User: What surface does my minibinder cover on its target, an organic solvent tolerance-like N-terminal domain-containing protein?

Target sequence: MIKAGTRYITPSGAELVVTKGGDGVLTDGEVPLQEKDSSNGFDGTATSADAMTINLGRRYQSDEEGVTVLVTKAGQCDLRYNGAPMEVQQPRKLPSSD

Starting binder: VDEALFERRMVERMERAARRRPRSEEEFDVLMTRALDAFFDELDARLRAELGPGDEAAKQSYREYFYRRFERLRERLYREFVRRLAAQ

Predicted structure:
């Protein structure tokens, strides 16, 4: 169970906050993310070959359940929800521009 | 936790960030994200100091409460930001 407002940290030290929750699991590749306040650290985890830079201020969203996270510290991460890669959300369009 | 004090500190951080006059959506998002991160650092430190390890549900309720209020203010500040850019 992932709840809005929960902060997570990744093996590379990237951080994110959940903006829309769901019943699944966030991972970096196969490694479950840990809540920032209760993290025990990550045992010698090597960076996944599929890792990419997740960027400060960007939102990433799952296809399943629309789980969304906001990156608060950038880092290398193969960000997944229930094993499926999360995709960066496109920038918002400006309102009322003809 | 003093909710009124912490809400005021959250608002001060967000309004200070908005006063830096971001020039793009990316810059606006970065400034607001930094304000949220700094505020949550302060909130989590206070929650650890005032609530015991067995009070995780209460801690989570505070995080959800403040995140919801952050998002409402962020949306208002975003509209003001867009209008200001369009007026230039």
């Amino acid at each position: 169970m992932i709840k809005a407002g929960t902060r997570y940290i990744t093996p590379s030290g990237a951080e994110l906050v959940v903006t829309k929750g769901g019943d699944g699991v966030l991972t970096d590749g196969e490694v479950p993310l840990q809540e920032k306040d209760s993290s025990n650290g990550f045992d010698g985890t090597a960076t996944s070959a599929d890792a990419m830079t997740i960027n400060l201020g960007r939102r990433y969203q799952s296809d399943e359940e629309g789980v969304t996270v906001l990156v608060t510290k950038a880092g290398q991460c193969d960000l997944r929800y229930n094993g499926a890669p999360m995709e960066v959300q496109q920038p918002r369009k400006l309102p009322s521009s003809d | 936790v003093d909710e009124a004090l912490f809400e005021r500190r959250m608002v001060e951080r967000m309004e200070r960030a908005a006063r830096r006059r971001p020039r793009s959506e990316e810059e606006f998002d970065v400034l607001m994200t930094r304000a949220l991160d700094a505020f949550f650092d302060e909130l989590d430190a206070r929650l650890r100091a005032e609530l015991g390890p067995g009070d995780e549900a209460a801690k989570q309720s505070y995080r959800e409460y403040f995140y919801r209020r952050f998002e409402r203010l962020r949306e208002r500040l975003y509209r003001e930001f867009v209008r200001r850019l369009a007026a230039q």

Reply: It covers a patch of strands and neighbouring loops, where the target's basic R7, K36, R59 and R92 mix with hydrophobic L56, L70 and L94 and acidic E15 and D37. The 88-residue binder lays its second and third helices across this surface. All structures and outcomes here are computed, and none is measured in an experiment.

User: The first round makes the binder edit R34E. What happens?

Reply: It brings a predicted gain and becomes the working design. On helix 2, R34 rests against target L56, which the glutamate only grazes, while binder E64 picks up a contact with target A4. Since local packing does not improve, the benefit may come from replacing a positive charge with a negative one near a largely basic surface.

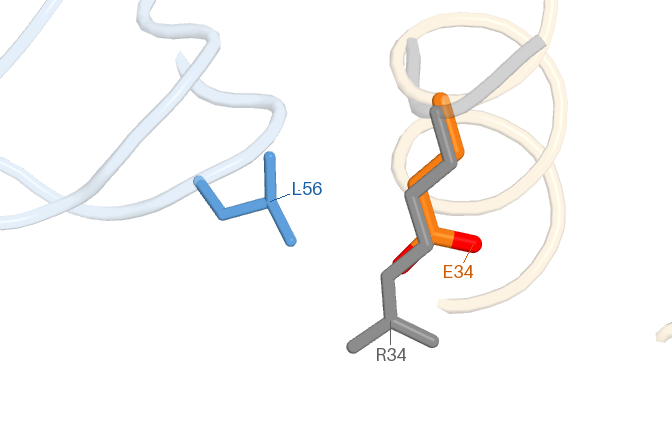
R34E beside target L56, with the old side chain gray, the new one orange and target residues blue. Only one of the repeated predictions is pictured each time, with dashes for its possible hydrogen bonds; the text counts only contacts that most of the models share.

User: What about F40L together with R48E?

Reply: The pair is predicted to diminish binding greatly, so it is dropped. In helix 2, F40 lies against target G5, R7 and V17, and R48 forms a salt bridge with target D37. The variant cannot be placed reliably. Leucine may cover less surface than the ring, and glutamate may repel the target's aspartate, but their effects cannot be separated.

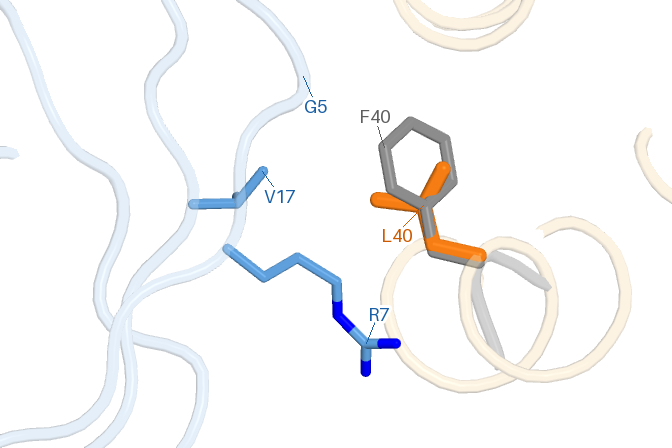
F40L laid onto the earlier design's pose, with target G5, R7 and V17.

User: How does E26D fare?

Reply: It is a predicted loss, and E26 stays. This helix 2 glutamate only brushes target R58, whereas aspartate makes a salt bridge to it. Meanwhile, binder Y78 loses its contact with target L94. The new charge pair may be worth less than the hydrophobic packing given up elsewhere.

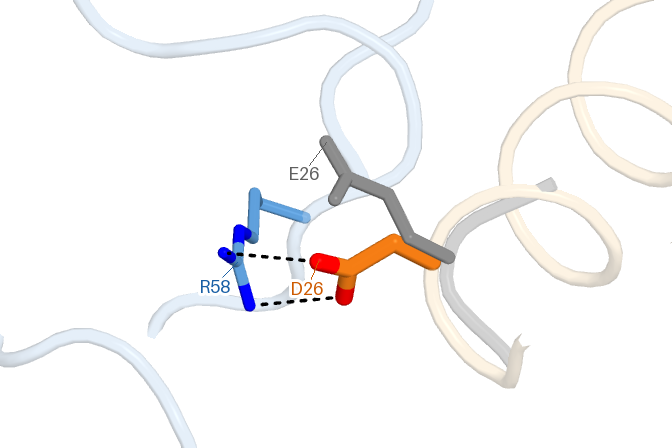
E26D beside target R58.

User: And F40Y?

Reply: This edit is predicted to boost binding and joins the working design. Tyrosine keeps the ring's contacts with target G5, R7 and V17, and a backbone hydrogen bond to R7 appears. The starting phenylalanine also has such a bond, so it need not depend on the hydroxyl. A ring with a polar tip may simply suit this partly polar site.

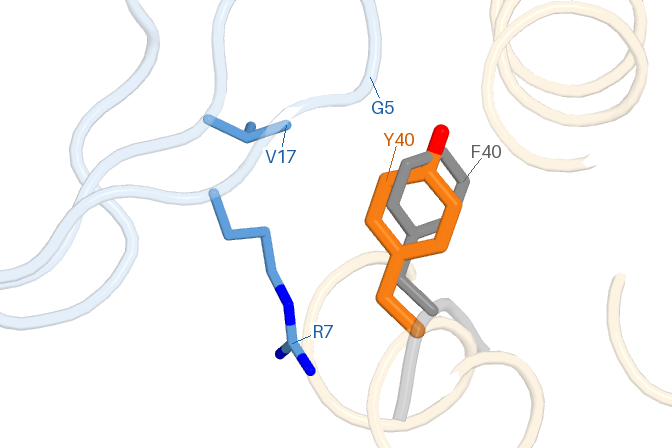
F40Y with target G5, R7 and V17.

User: What does R63K do?

Reply: Predicted binding is essentially unchanged, and the working design keeps R63. From helix 3, either side chain touches target G5 and forms a salt bridge with target D37, which suggests that either positive group serves. An added contact between binder F81 and target L94 brings no evident advantage.

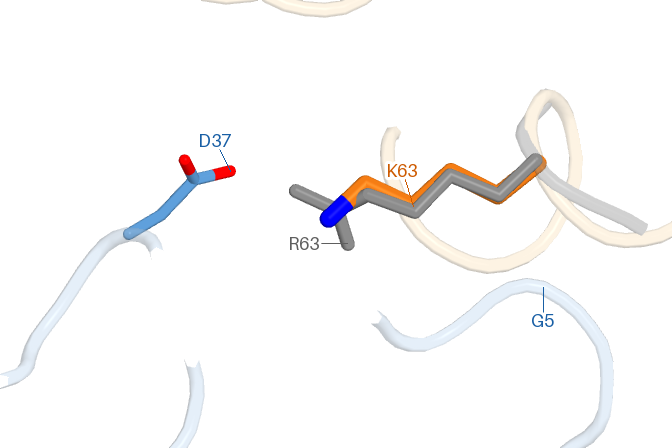
R63K with target G5 and D37.

User: This round combines D41W and R74W. What is the result?

Reply: The variant is expected to be a much weaker binder and is set aside. D41 on helix 2 forms salt bridges with target R7 and K36, while R74 on helix 3 sits near the similarly charged target R59. With the tryptophans, no dependable binding arrangement emerges. Lost salt bridges or added bulk could be responsible, and neither edit can be singled out.

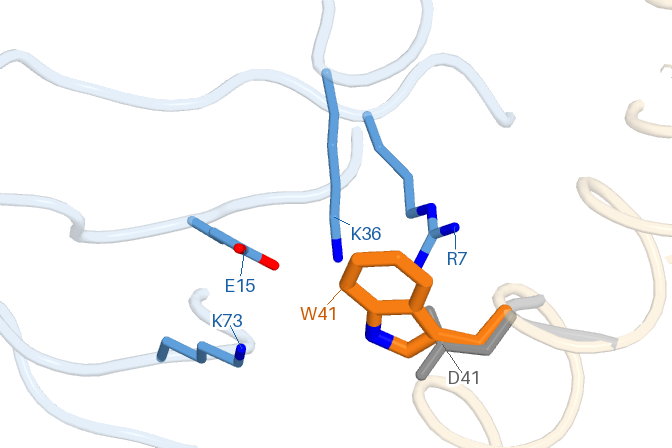
D41W laid onto the earlier design's pose, with target R7, E15, K36 and K73.

User: What comes of E64D?

Reply: A large predicted loss, so E64 remains. This helix 3 glutamate makes only glancing contact with target K3 and A4, yet shortening it by one carbon leaves the binder's position uncertain. Such light contacts do not explain so large an effect.

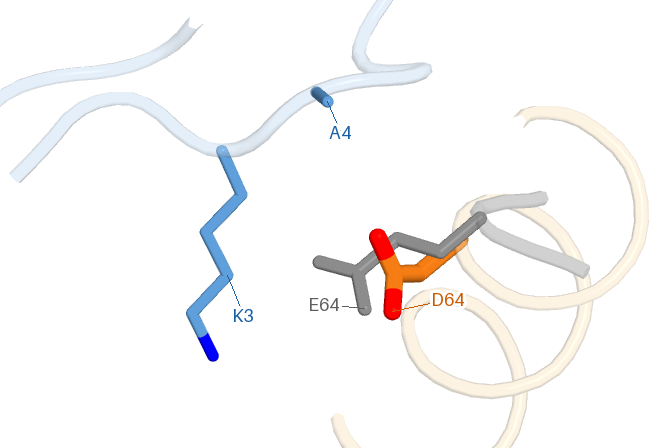
E64D near target K3 and A4.

User: How about T33S?

Reply: It is predicted to diminish binding sharply and is not kept. T33 on helix 2 nestles among target L56, G57, L70 and T72, and the serine variant has no trustworthy placement. Serine retains the hydroxyl but lacks threonine's methyl group, which probably fills a small, partly hydrophobic hollow.

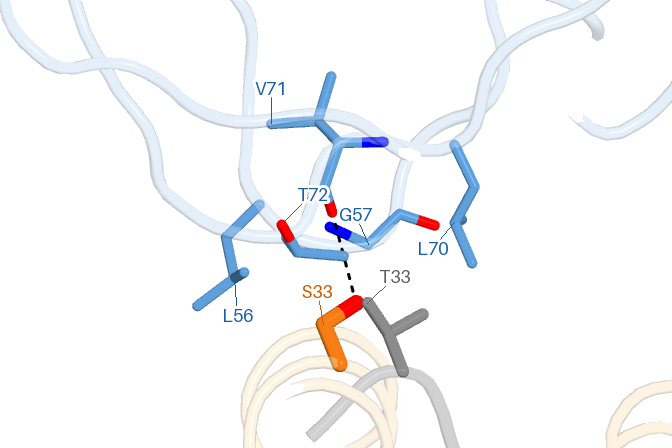
T33S with target L56, G57, L70, V71 and T72.

User: What happens with D44E?

Reply: The variant is expected to be a stronger binder and becomes the working design. D44 on helix 2 makes a salt bridge with target R7 and lies near target D37. Glutamate gives up that bridge and rests against target D37 despite their matching charges. Binder R48 and R63 also lose their bridges to that aspartate, and binder E56 comes near target E35. These mostly unfavorable-looking changes leave the gain unexplained.

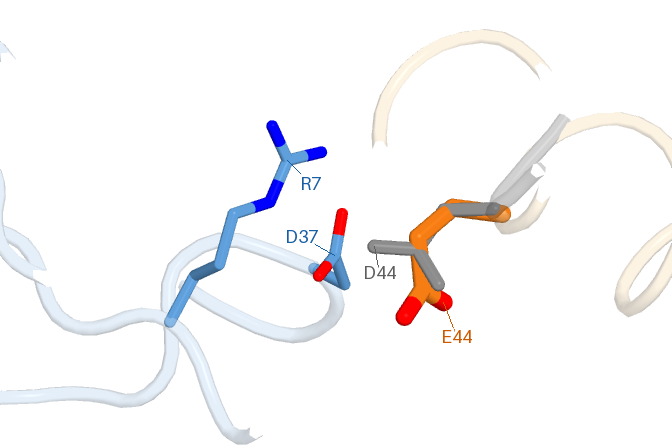
D44E with target R7 and D37.

User: And E34Y combined with E75D?

Reply: Together they give a large predicted loss, and neither is carried forward. Tyrosine touches target L56, as E34 does in the working design, while shortening E75 on helix 3 removes a faint contact with target R92. Binder D41 also loses its salt bridge to target K36, and binder E56 is no longer close to target E35. This round alone cannot assign the loss to either edit.

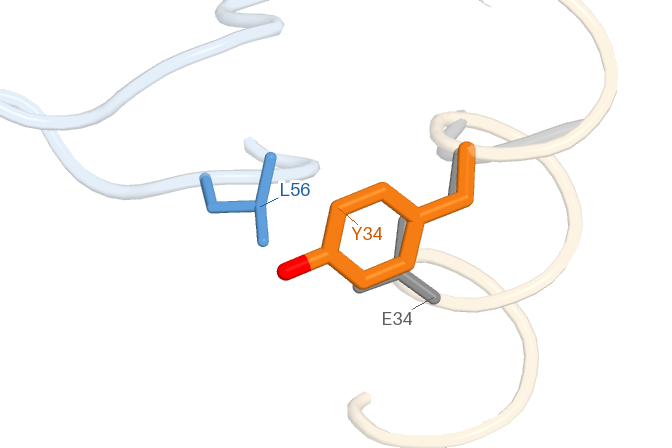
E34Y beside target L56.

User: What does E34Y do by itself?

Reply: It too is predicted to diminish binding greatly, so E34 stays. Contact with target L56 persists, but the same changes recur at binder D41 and E56. E34Y is therefore enough for the loss, although that does not show E75D to be harmless. With glutamate favored over both arginine and tyrosine, negative charge seems to matter more here than hydrophobic contact.

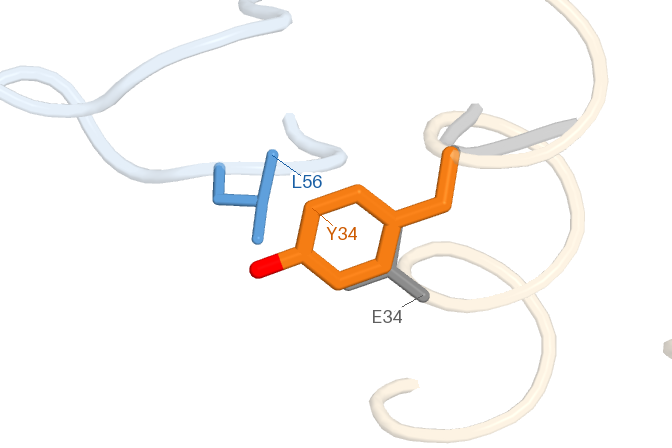
The single edit E34Y with target L56.

User: How does Y78R turn out?

Reply: This variant is expected to be a weaker binder and is discarded. Y78 on helix 3 leans on target R92 and L94, whereas arginine finds no lasting contact and the binder sits differently. A positive side chain is plausibly a poor substitute for a ring beside another arginine and a leucine.

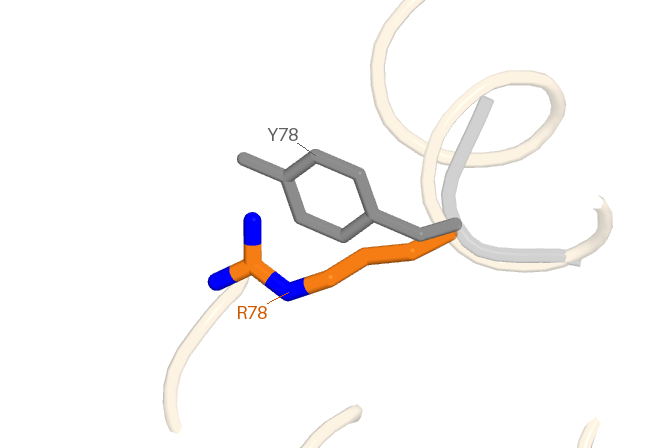
Y78R, with the old binder laid onto the new pose and no target residue near enough to draw.

User: What about A86N with Q88V?

Reply: The result is a predicted loss, leaving the working design as it is. A86, late in helix 3, touches target P95, and asparagine does not hold that contact. Position 88, in the binder's tail, has no consistent partner with either side chain. Losing a small nonpolar contact is a possible cause, though the edits are not tested apart.

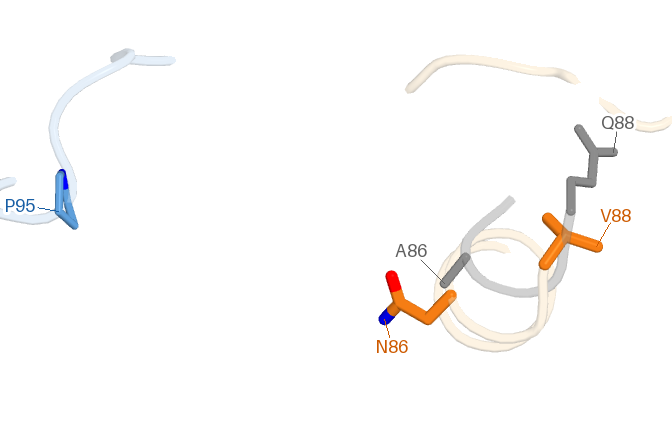
A86N and Q88V with target P95.

User: This round pairs R74D with Y78F. How does it fare?

Reply: The pair is predicted to boost binding, and both edits enter the working design. R74 sits near the positive target R59, whereas aspartate forms a salt bridge with target R92. Phenylalanine preserves the ring's contacts with target R92 and L94. Binder D29 also gains a bridge to target R92, while binder E71 loses its bridge to target R59. Trading repulsion for attraction is a reasonable explanation, but the credit belongs to the pair.

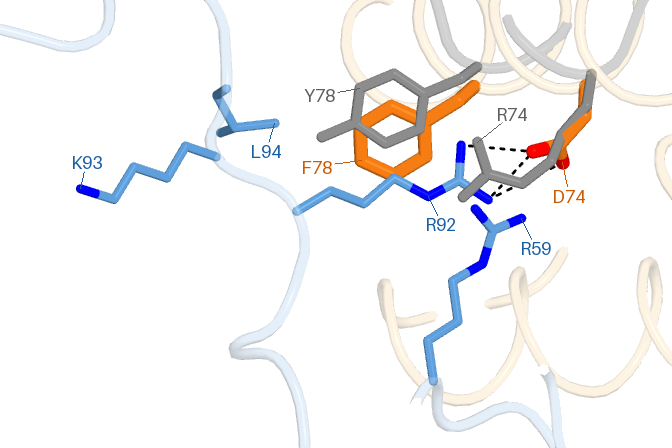
R74D and Y78F with target R59, R92, K93 and L94.

User: What follows from L36F and E44A?

Reply: A steep predicted loss, so both are dropped. On helix 2, L36 skims target V17 and L70, and E44 lies against target D37. How the variant would sit is unclear. Phenylalanine might crowd the interface, or alanine might remove a useful contact.

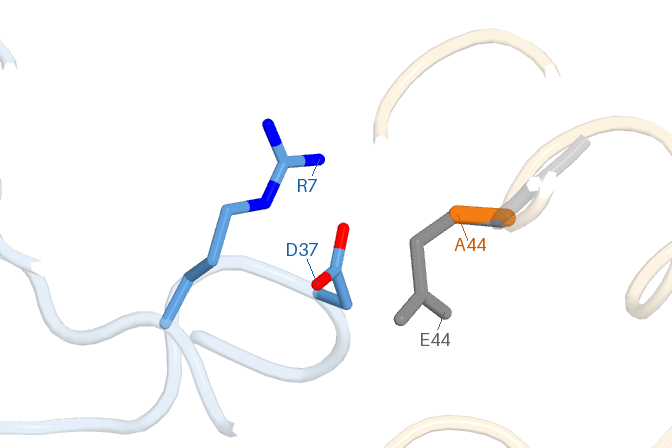
E44A laid onto the earlier design's pose, with target R7 and D37.

User: And the binder edits D37E and D41Q?

Reply: They are expected to make a far weaker binder and are not adopted. Binder D37, on helix 2, holds target R7 through a salt bridge and a backbone hydrogen bond. Glutamate keeps the bridge and adds one to target K36 but loses the hydrogen bond, while staying against target T72 and near target E15. Glutamine gives up D41's bridges to target R7 and K36 and scarcely reaches R7. The longer acid apparently cannot make up for what the pair removes.

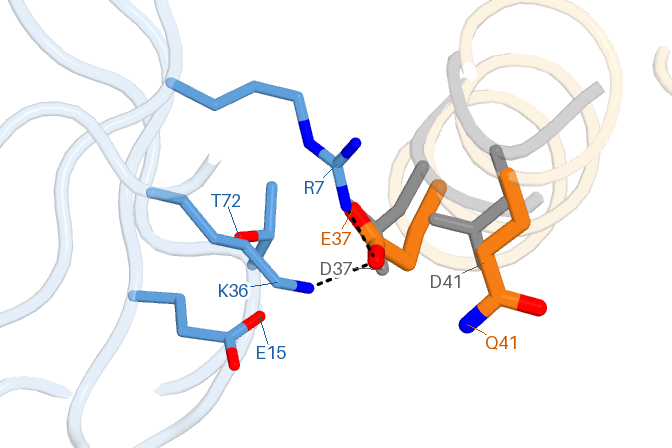
D37E and D41Q with target R7, E15, K36 and T72.

User: What about Y40F alongside V82L?

Reply: That combination is predicted to diminish binding, so the working design stands. Either ring at position 40 meets target G5 and R7, and either valine or leucine at position 82, on helix 3, meets target L94. With the partners unchanged, the contacts offer no explanation.

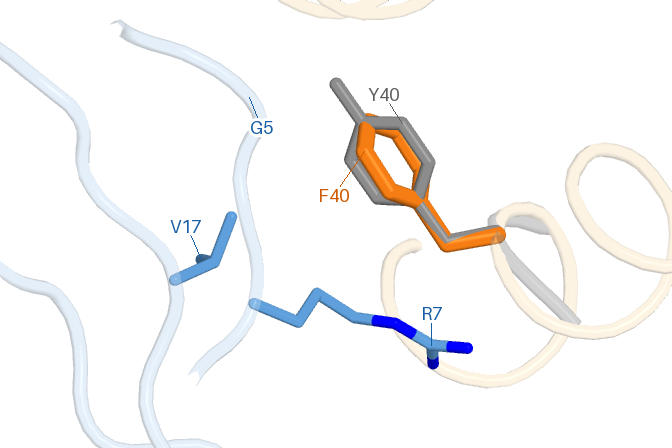
Y40F with target G5, R7 and V17.

User: And Y40F alone?

Reply: It is also a predicted loss, and Y40 is retained. Contacts with target G5 and R7 persist, so the hydroxyl's role remains unclear, but the result agrees with the earlier F40Y round. This edit could account for the paired loss, leaving the effect of V82L unresolved.

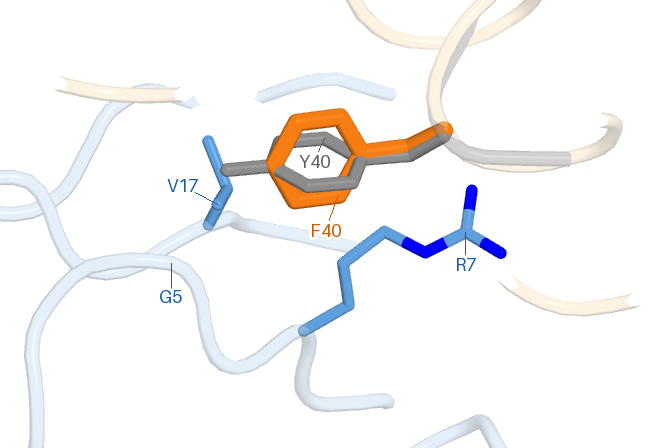
The single edit Y40F beside target G5, R7 and V17.

User: What do D29N and V82Q do together?

Reply: They produce a large predicted loss, and neither is kept. On helix 2, D29's salt bridge to target R92 becomes a hydrogen bond from neutral asparagine. Glutamine still touches target L94, but puts a polar group where valine offers a hydrophobic one. Either change could contribute.

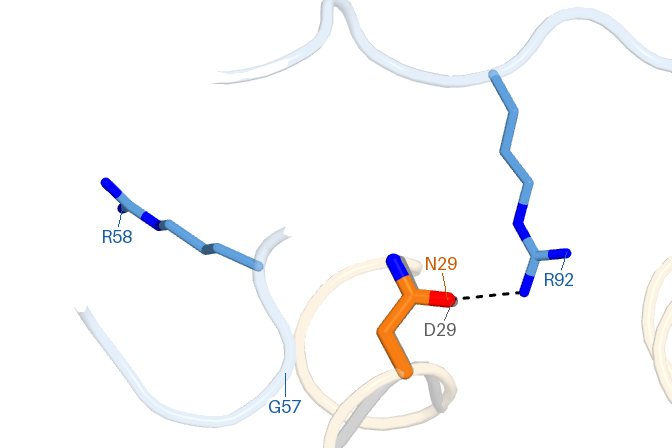
D29N with target G57, R58 and R92.

User: Which design is best overall, and what does this target want from a binder?

Reply: The best carries R34E, F40Y, D44E, R74D and Y78F. It is expected to be a much stronger binder than the starting design, and its interface is modelled with confidence.

Final binder: VDEALFERRMVERMERAARRRPRSEEEFDVLMTEALDAFYDELEARLRAELGPGDEAAKQSYREYFYRRFERLDERLFREFVRRLAAQ

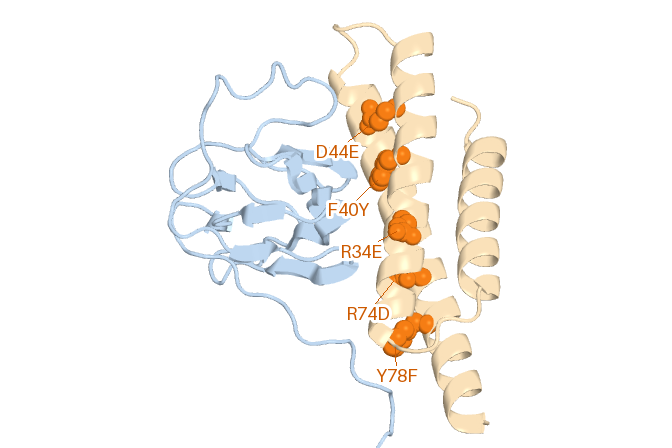
The final complex, with the target pale blue, the binder pale orange and side chains that differ from the start as orange spheres.

The predictions favor acidic side chains facing the target's basic residues: binder D37 and D41 at target R7, D41 also at target K36, and binder D29 and D74 at target R92. Support for these comes from contacts and paired edits. Single edits favor glutamate at binder positions 34, 44 and 64, and at 26 over aspartate, though the reasons are less clear.

For packing, they favor threonine at binder position 33 among target L56, L70 and T72, and tyrosine at 40 over target G5 and R7. An aromatic ring at 78 suits target R92 and L94, with the nonpolar binder V82 alongside. Binder Q60 hydrogen bonds to target A4 and T6, and binder Y67 covers target T19, but neither is varied. Position 63 accepts arginine or lysine.

The predictions argue against serine at binder position 33, tyrosine at 34 and arginine at 78, and against combinations that remove the ring at 40 or the charge at 29, 41 or 44. Even conservative edits need care on this surface, where removing a single carbon can bring a large predicted loss.